The target is an orphan protein, or possibly one domain of it.

Target sequence: MRAWLAASLLLLLSGQVTAHQLKAAMTTVLINERTGNLELMHRFYLHDTEHAVETLIGGHADLFKHAKDRAEFAKYVNRKVALQLADKTPLKLSLVGQEVDGKFFWVYQETQIPADFSALRMQHGALRDVWADQVNMVNFEGKGKVKTLHFDGEDNWLTVHFDK

Starting nanobody, numbered sequentially rather than by an antibody scheme: EVQLVESGGGLVQTGDSLRLSCAASGSTSTPRLMAWFRQAPGKQRELVARVFIGGLTNYADFAKVRFTISRDTAKQTVYLQMSSLRPEDTAVYYCAVYVLSQFYWGQGTQVTVSS

In silico complex, binder last:
Amino acid sequence: MRAWLAASLLLLLSGQVTAHQLKAAMTTVLINERTGNLELMHRFYLHDTEHAVETLIGGHADLFKHAKDRAEFAKYVNRKVALQLADKTPLKLSLVGQEVDGKFFWVYQETQIPADFSALRMQHGALRDVWADQVNMVNFEGKGKVKTLHFDGEDNWLTVHFDK
Amino acid sequence: EVQLVESGGGLVQTGDSLRLSCAASGSTSTPRLMAWFRQAPGKQRELVARVFIGGLTNYADFAKVRFTISRDTAKQTVYLQMSSLRPEDTAVYYCAVYVLSQFYWGQGTQVTVSS
């Protein structure tokens, strides 16, 4: 009898550790001095993306088959993500593209690396208007140690500071 | 730890084709980005083409028509198929990958296009 309870509990715990139920996204901001660009690589769960497109435009979304659905979500992300210098001067983000890879949907943006900066301001609202518990994690890489921002709850603009 | 080995460069004539290869070793993680850059004498290094983790490609304007980038994820290898080569394509071509939160570069392979 105890072995059955332990096996049942393990199955329940295993189900709860799967990432497919998390309301989370991950973004890398690569400060790429070799290209001269800030390169943003946004990773979303594919099913979250399909739901968001259906919520935004209605009907059924199929991101594997429909380039229009992929483009709609990328445009939405482009409206929900912004970067500024510390003095609030906006950086214009250009959409590079978007793609499906396995269970993930990727959106890519870039902008020119600004001259001399020690901080950036960021807004990342993608999917947070669809789910109140969505968390968007952002890692800044390529300028000293990796710095991280977490966008959740009522976060709007957050500031990352670089060591040098 | 990631090492990049470029190959396929050489001396060719205008109108010829070349296929560049770059194998990445020393990591089990799939690169999020693989790319080719080039640097002509006296010029800055410039992007030729890049391929993202899911296969999305992006090209510089000069490369859109004549060059094709591709990757073989199983071999951790990126290719650049260059066709209709011109003397202005003469440069050192560099492979680059973004993996494990770092950008890695190869030593370069020379492409020389004679008239």

All structures and effects on binding described here come from computation, not from experiment.

The first step is F to K at position 103, in the binder's CDR3, where the phenylalanine rests against target L30 and N32. The variant looks, in prediction, like a far worse binder than its parent, the starting design. The model cannot place it reliably on the target, so no new contacts are available to explain the loss.

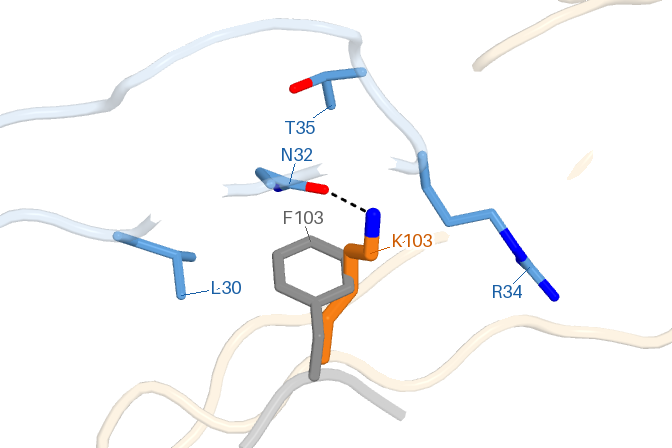
F to K at position 103, with the old side chain gray, the new one orange, and target L30, N32, R34 and T35 blue. Dashes in these pictures mark polar contacts in a single prediction; the description keeps to bonds found in a majority of the models.

The next replacement is L to I at position 56, in CDR2. The leucine lies across target G97, Q98, E99 and Y108, and its backbone forms a hydrogen bond with E99. From what the model says, the change greatly diminishes binding, and the pose becomes uncertain. Isoleucine is just as hydrophobic but branches at the beta carbon, beside the backbone, where its bulk may crowd the target strand.

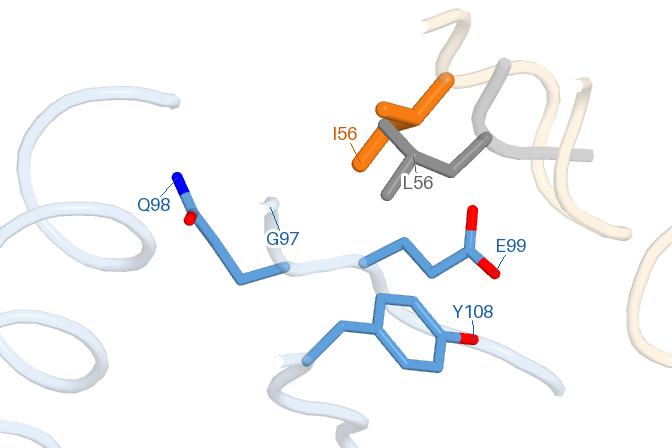
L to I at position 56, with target G97, Q98, E99 and Y108.

Also in CDR2, R to Y at position 50 replaces an arginine that forms a salt bridge with target E110. After this step, the binder is predicted to bind much more loosely, with no dependable pose. Tyrosine cannot supply a positive charge, which suggests that the ion pair matters, though a rigid ring may also fit poorly. The starting design remains the parent.

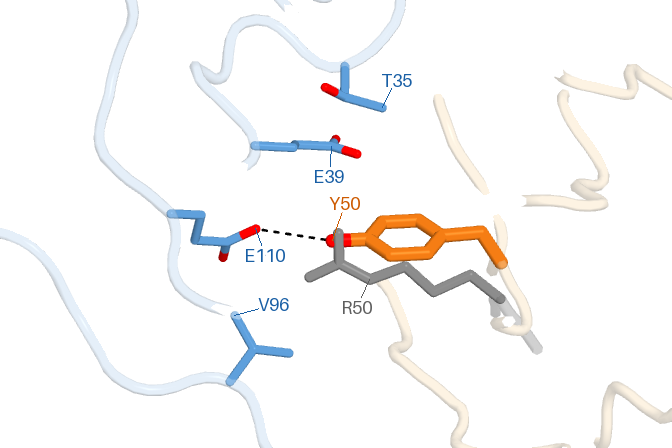
R to Y at position 50, with target T35, E39, V96 and E110.

F to Y at position 52 adds a hydroxyl to a CDR2 ring that sits against target V96 and Y108. The modelled variant looks like a better binder than the parent, and the replacement is carried forward. The tyrosine keeps both contacts, while the binder's framework residue F37 gains one with target R34. The hydroxyl has no evident partner in this structure, so the contacts do not fully explain the gain.

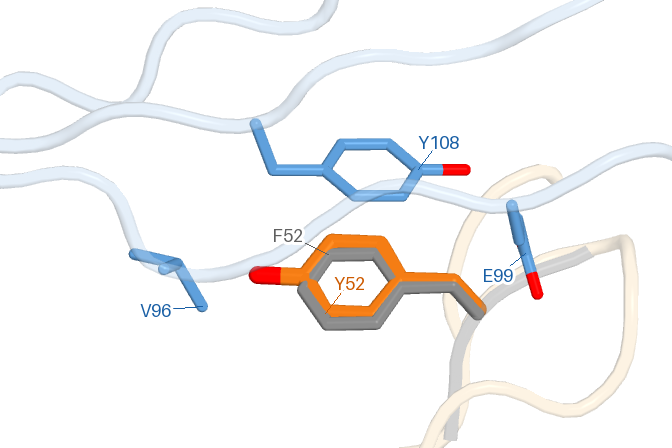
F to Y at position 52, with target V96, E99 and Y108.

In the new parent, L to K at position 56 replaces a leucine that touches target G97, E99 and Y108. The model indicates that this sharply weakens binding, and it finds no convincing pose. Although target E99 is acidic, its hydrogen bond here is to the binder's backbone. A charged side chain may be costly to strip of water where leucine provides nonpolar packing.

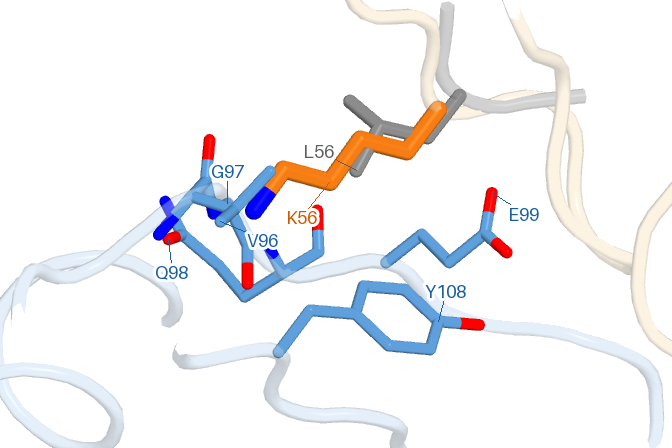
L to K at position 56, laid onto the parent's pose, with target V96, G97, Q98, E99 and Y108.

Y to P at position 98 alters a CDR3 residue that packs against target L30 and M41 and hydrogen-bonds to E141. With proline in place, the binder is expected to bind far more loosely, and its position on the target is unresolved. Proline removes both ring and hydroxyl and also constrains the backbone, and any of these could account for the loss.

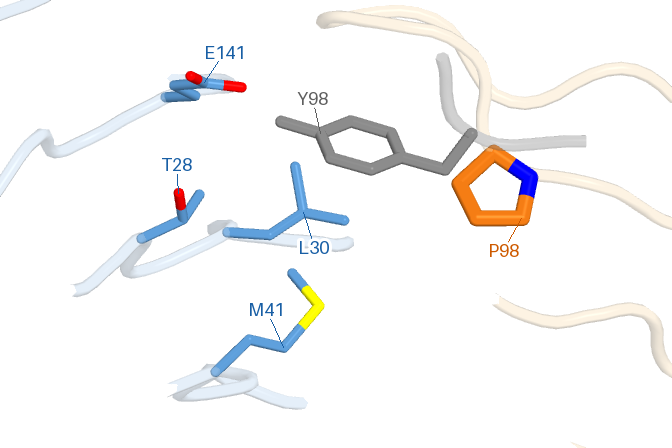
Y to P at position 98, with target T28, L30, M41 and E141.

F to R at position 103 again replaces the ring lying on target L30 and N32. In prediction, this variant looks like neither a better nor a worse binder than the parent, which is retained. The arginine keeps both contacts and adds a salt bridge to target E39. Binder R45 and Y98 gain packing on target R34 and T28, respectively, but binder F37 loses target R34 and binder S101 loses its hydrogen bond to target E141. These changes may cancel. The result also shows that positive charge alone does not explain the lysine outcome.

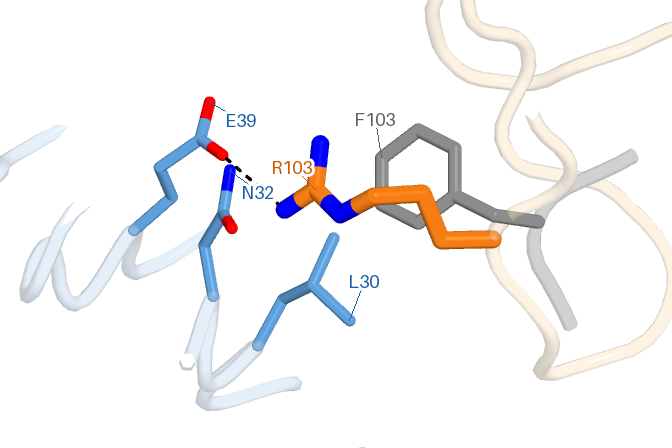
F to R at position 103, with target L30, N32 and E39.

The next step combines Y to L at position 52 with I to G at position 53. The tyrosine contacts target V96 and Y108, and the isoleucine contacts target D101 and W106. According to the model, the pair greatly diminishes binding and leaves no trustworthy pose. Losing a ring and an entire neighboring side chain probably strips CDR2 of packing surface, but the two effects cannot be separated.

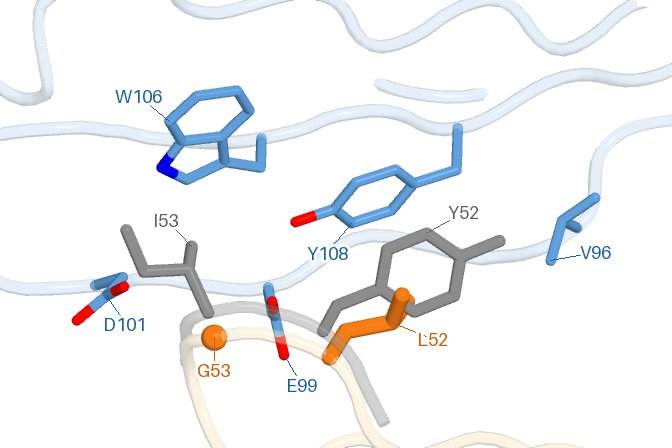
Y to L at position 52 and I to G at position 53, with target V96, E99, D101, W106 and Y108.

Y to H at position 52 is paired with N to W at position 58. Both original CDR2 residues touch target V96, and the tyrosine also touches Y108. After these replacements, predicted binding is much looser and the pose is uncertain. The smaller, more polar histidine may cover this patch poorly, or the tryptophan may be too large for it.

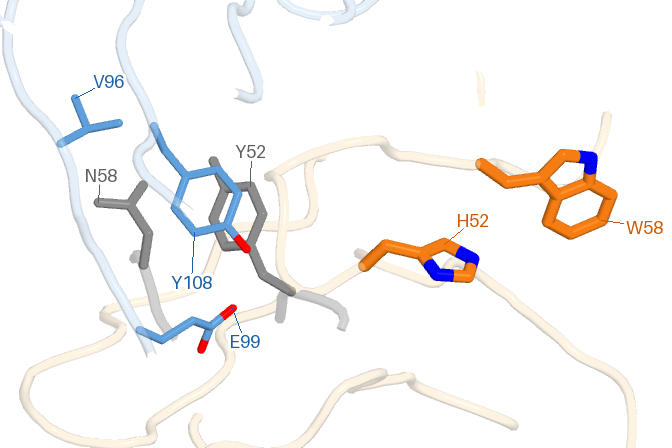
Y to H at position 52 and N to W at position 58, with target V96, E99 and Y108.

F to H at position 103 puts a polar ring in place of the one against target L30 and N32. The computed variant looks about as good a binder as the parent, and is not carried forward. Histidine keeps target L30 and trades N32 for R34, while the backbone of binder Y104 gains a hydrogen bond to target R34. This site appears able to exchange one set of contacts for another at little cost.

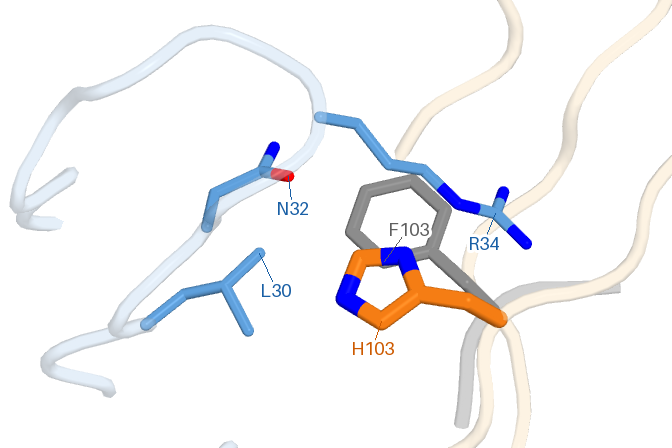
F to H at position 103, with target L30, N32 and R34.

G to F at position 54 introduces a large side chain at a CDR2 glycine whose backbone hydrogen-bonds to target E99. From what the model says, this likely weakens binding severely, and no reliable pose emerges. Glycine permits close approach and backbone angles that other residues resist, so phenylalanine may collide with the target or distort the loop.

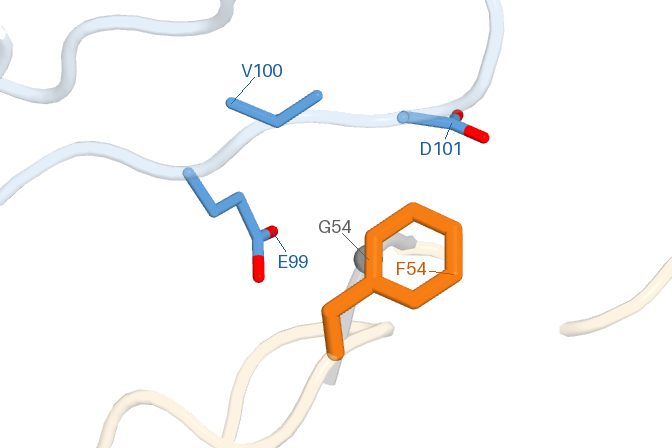
G to F at position 54, with target E99, V100 and D101.

L to T at position 56 returns to the leucine that covers target G97, E99 and Y108. After the replacement, the binder is predicted to bind far more loosely, again without a settled pose. Threonine is shorter and more polar than leucine and, like isoleucine, is beta-branched. The two results together suggest that branching near the backbone suits this site poorly.

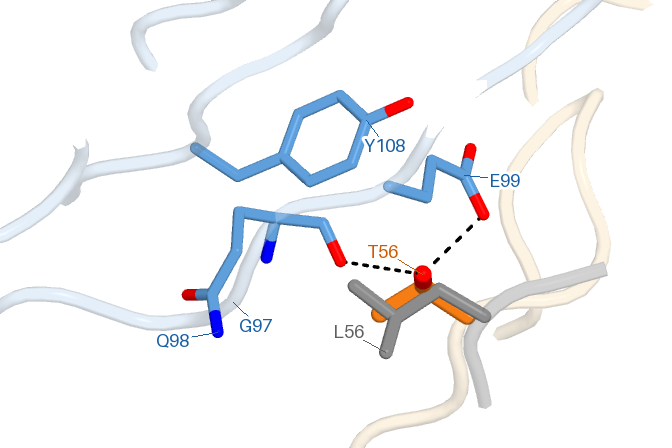
L to T at position 56, with target G97, Q98, E99 and Y108.

L to M at position 56 comes together with F to T at position 103. The leucine packs against target G97, E99 and Y108, and the phenylalanine against target L30 and N32. The variant looks like a better binder in the model and becomes the parent, with both replacements kept. Methionine holds the leucine's contacts and backbone hydrogen bond and also reaches target Q98, while threonine only grazes L30 and N32.

Nearby, binder Y52 now hydrogen-bonds to target E39 and packs on M41, and binder R50 meets target V96, although binder F37 loses target R34. A flexible, unbranched, nonpolar methionine may let CDR2 settle more closely, or the smaller threonine may make room for that shift. Neither replacement is tested alone, so the credit belongs to the pair.

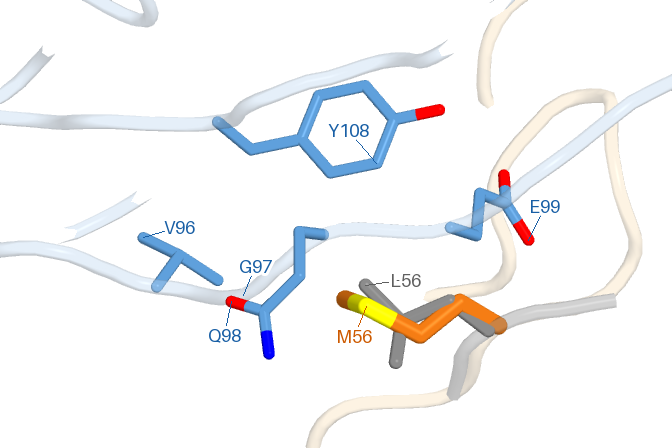
L to M at position 56, with target V96, G97, Q98, E99 and Y108.

Y to M at position 52 and Y to F at position 98 are then made together. Binder Y52 hydrogen-bonds to target E39 and packs on M41, V96 and Y108, while binder Y98 hydrogen-bonds to target E141 and packs on T28, L30 and M41. The model suggests that this step greatly diminishes binding, and it cannot settle on a pose. Two hydroxyls that pair with glutamates vanish, along with one ring. That is a plausible cause, but it cannot be assigned to either position.

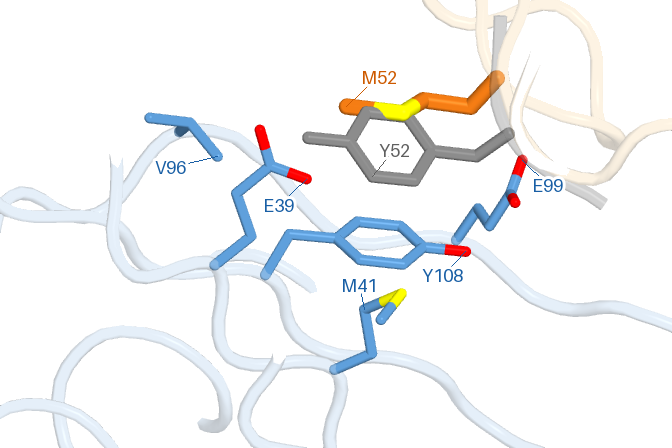
Y to M at position 52, with target E39, M41, V96, E99 and Y108.

S to R at position 101, in CDR3, replaces a serine that hydrogen-bonds to target E141. Afterward, the binder is expected to bind much as before, and the parent stays. The arginine rests against target E141 without forming a salt bridge. Packing seems to compensate for the lost hydrogen bond, and placing opposite charges near each other brings no evident gain.

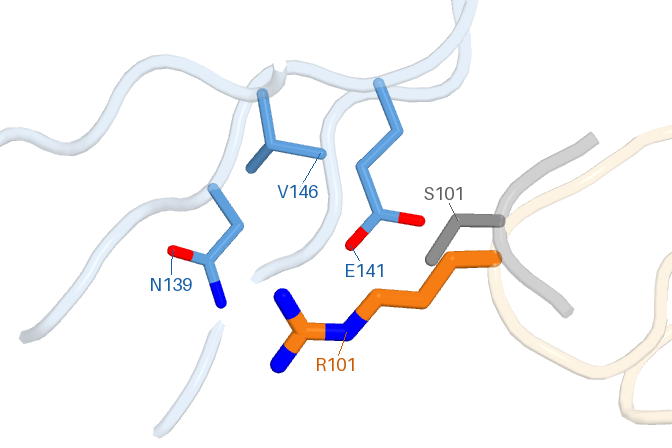
S to R at position 101, with target N139, E141 and V146.

R to E at position 32 reverses a charge in CDR1. In the parent, the arginine hydrogen-bonds to target T28 but no longer has the salt bridge to E141 seen in the starting design. The variant looks like a better binder by prediction, and it becomes the parent. The glutamate itself only brushes target M41 and W106. Elsewhere, binder Q44 gains a hydrogen bond to the backbone of target R34, binder I53 packs on target D101, and binder Y98 packs on target E141, which loses its hydrogen bond to binder S101. The benefit is probably indirect, perhaps because removing the arginine lets the binder reseat.

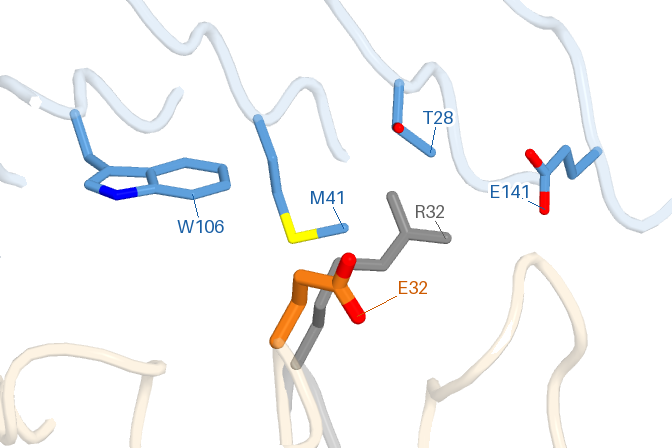
R to E at position 32, with target T28, M41, W106 and E141.

Y to I at position 52 replaces the tyrosine that hydrogen-bonds to target E39 and lies against M41, V96 and Y108. From what the model says, binding falls steeply, no credible pose remains, and the parent is kept. Since phenylalanine serves here in the starting design, the missing hydroxyl is unlikely to be the whole reason. The site appears to need a broad, flat ring.

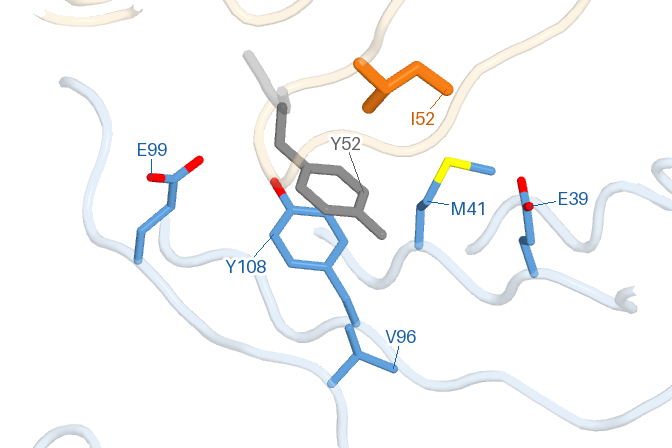
Y to I at position 52, with target E39, M41, V96, E99 and Y108.

The best design overall carries E32, Y52, M56 and T103. It is predicted to bind far better than the starting nanobody, and its interface is modelled with confidence.

Final sequence: EVQLVESGGGLVQTGDSLRLSCAASGSTSTPELMAWFRQAPGKQRELVARVYIGGMTNYADFAKVRFTISRDTAKQTVYLQMSSLRPEDTAVYYCAVYVLSQTYWGQGTQVTVSS

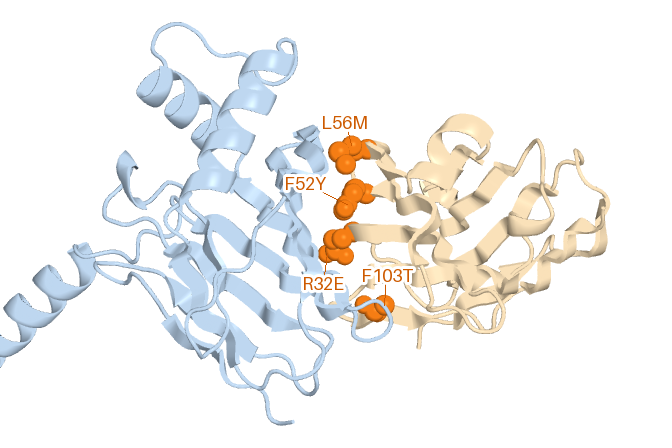
The final complex, with the target pale blue, the binder pale orange, and side chains that differ from the start as orange spheres.

The predictions favor a binder whose CDR2 fits closely against the target's strands. They favor arginine at binder position 50, paired with target E39 and E110, and a six-membered aromatic ring at 52, preferably tyrosine, covering target M41, V96 and Y108 and reaching E39. Binder G54, G55 and M56 make backbone hydrogen bonds to target E99, and position 56 appears to need leucine or methionine, both nonpolar and unbranched at the beta carbon. Binder I53 and N58 add packing, though each is changed only alongside position 52. In CDR3, the predictions favor keeping Y98 against target T28, L30, M41 and E141.

Other binder positions allow more choice. Glutamate is favored over arginine at 32, serine and arginine are comparable at 101, and 103 accepts phenylalanine, arginine, histidine or, together with M56, threonine. The predictions argue against tyrosine at 50, aliphatic residues at 52, bulk at 54, beta-branching or lysine at 56, proline at 98 and lysine at 103. Although the site is rich in glutamates, no added positive charge improves predicted binding, and the model appears to reward close fit more.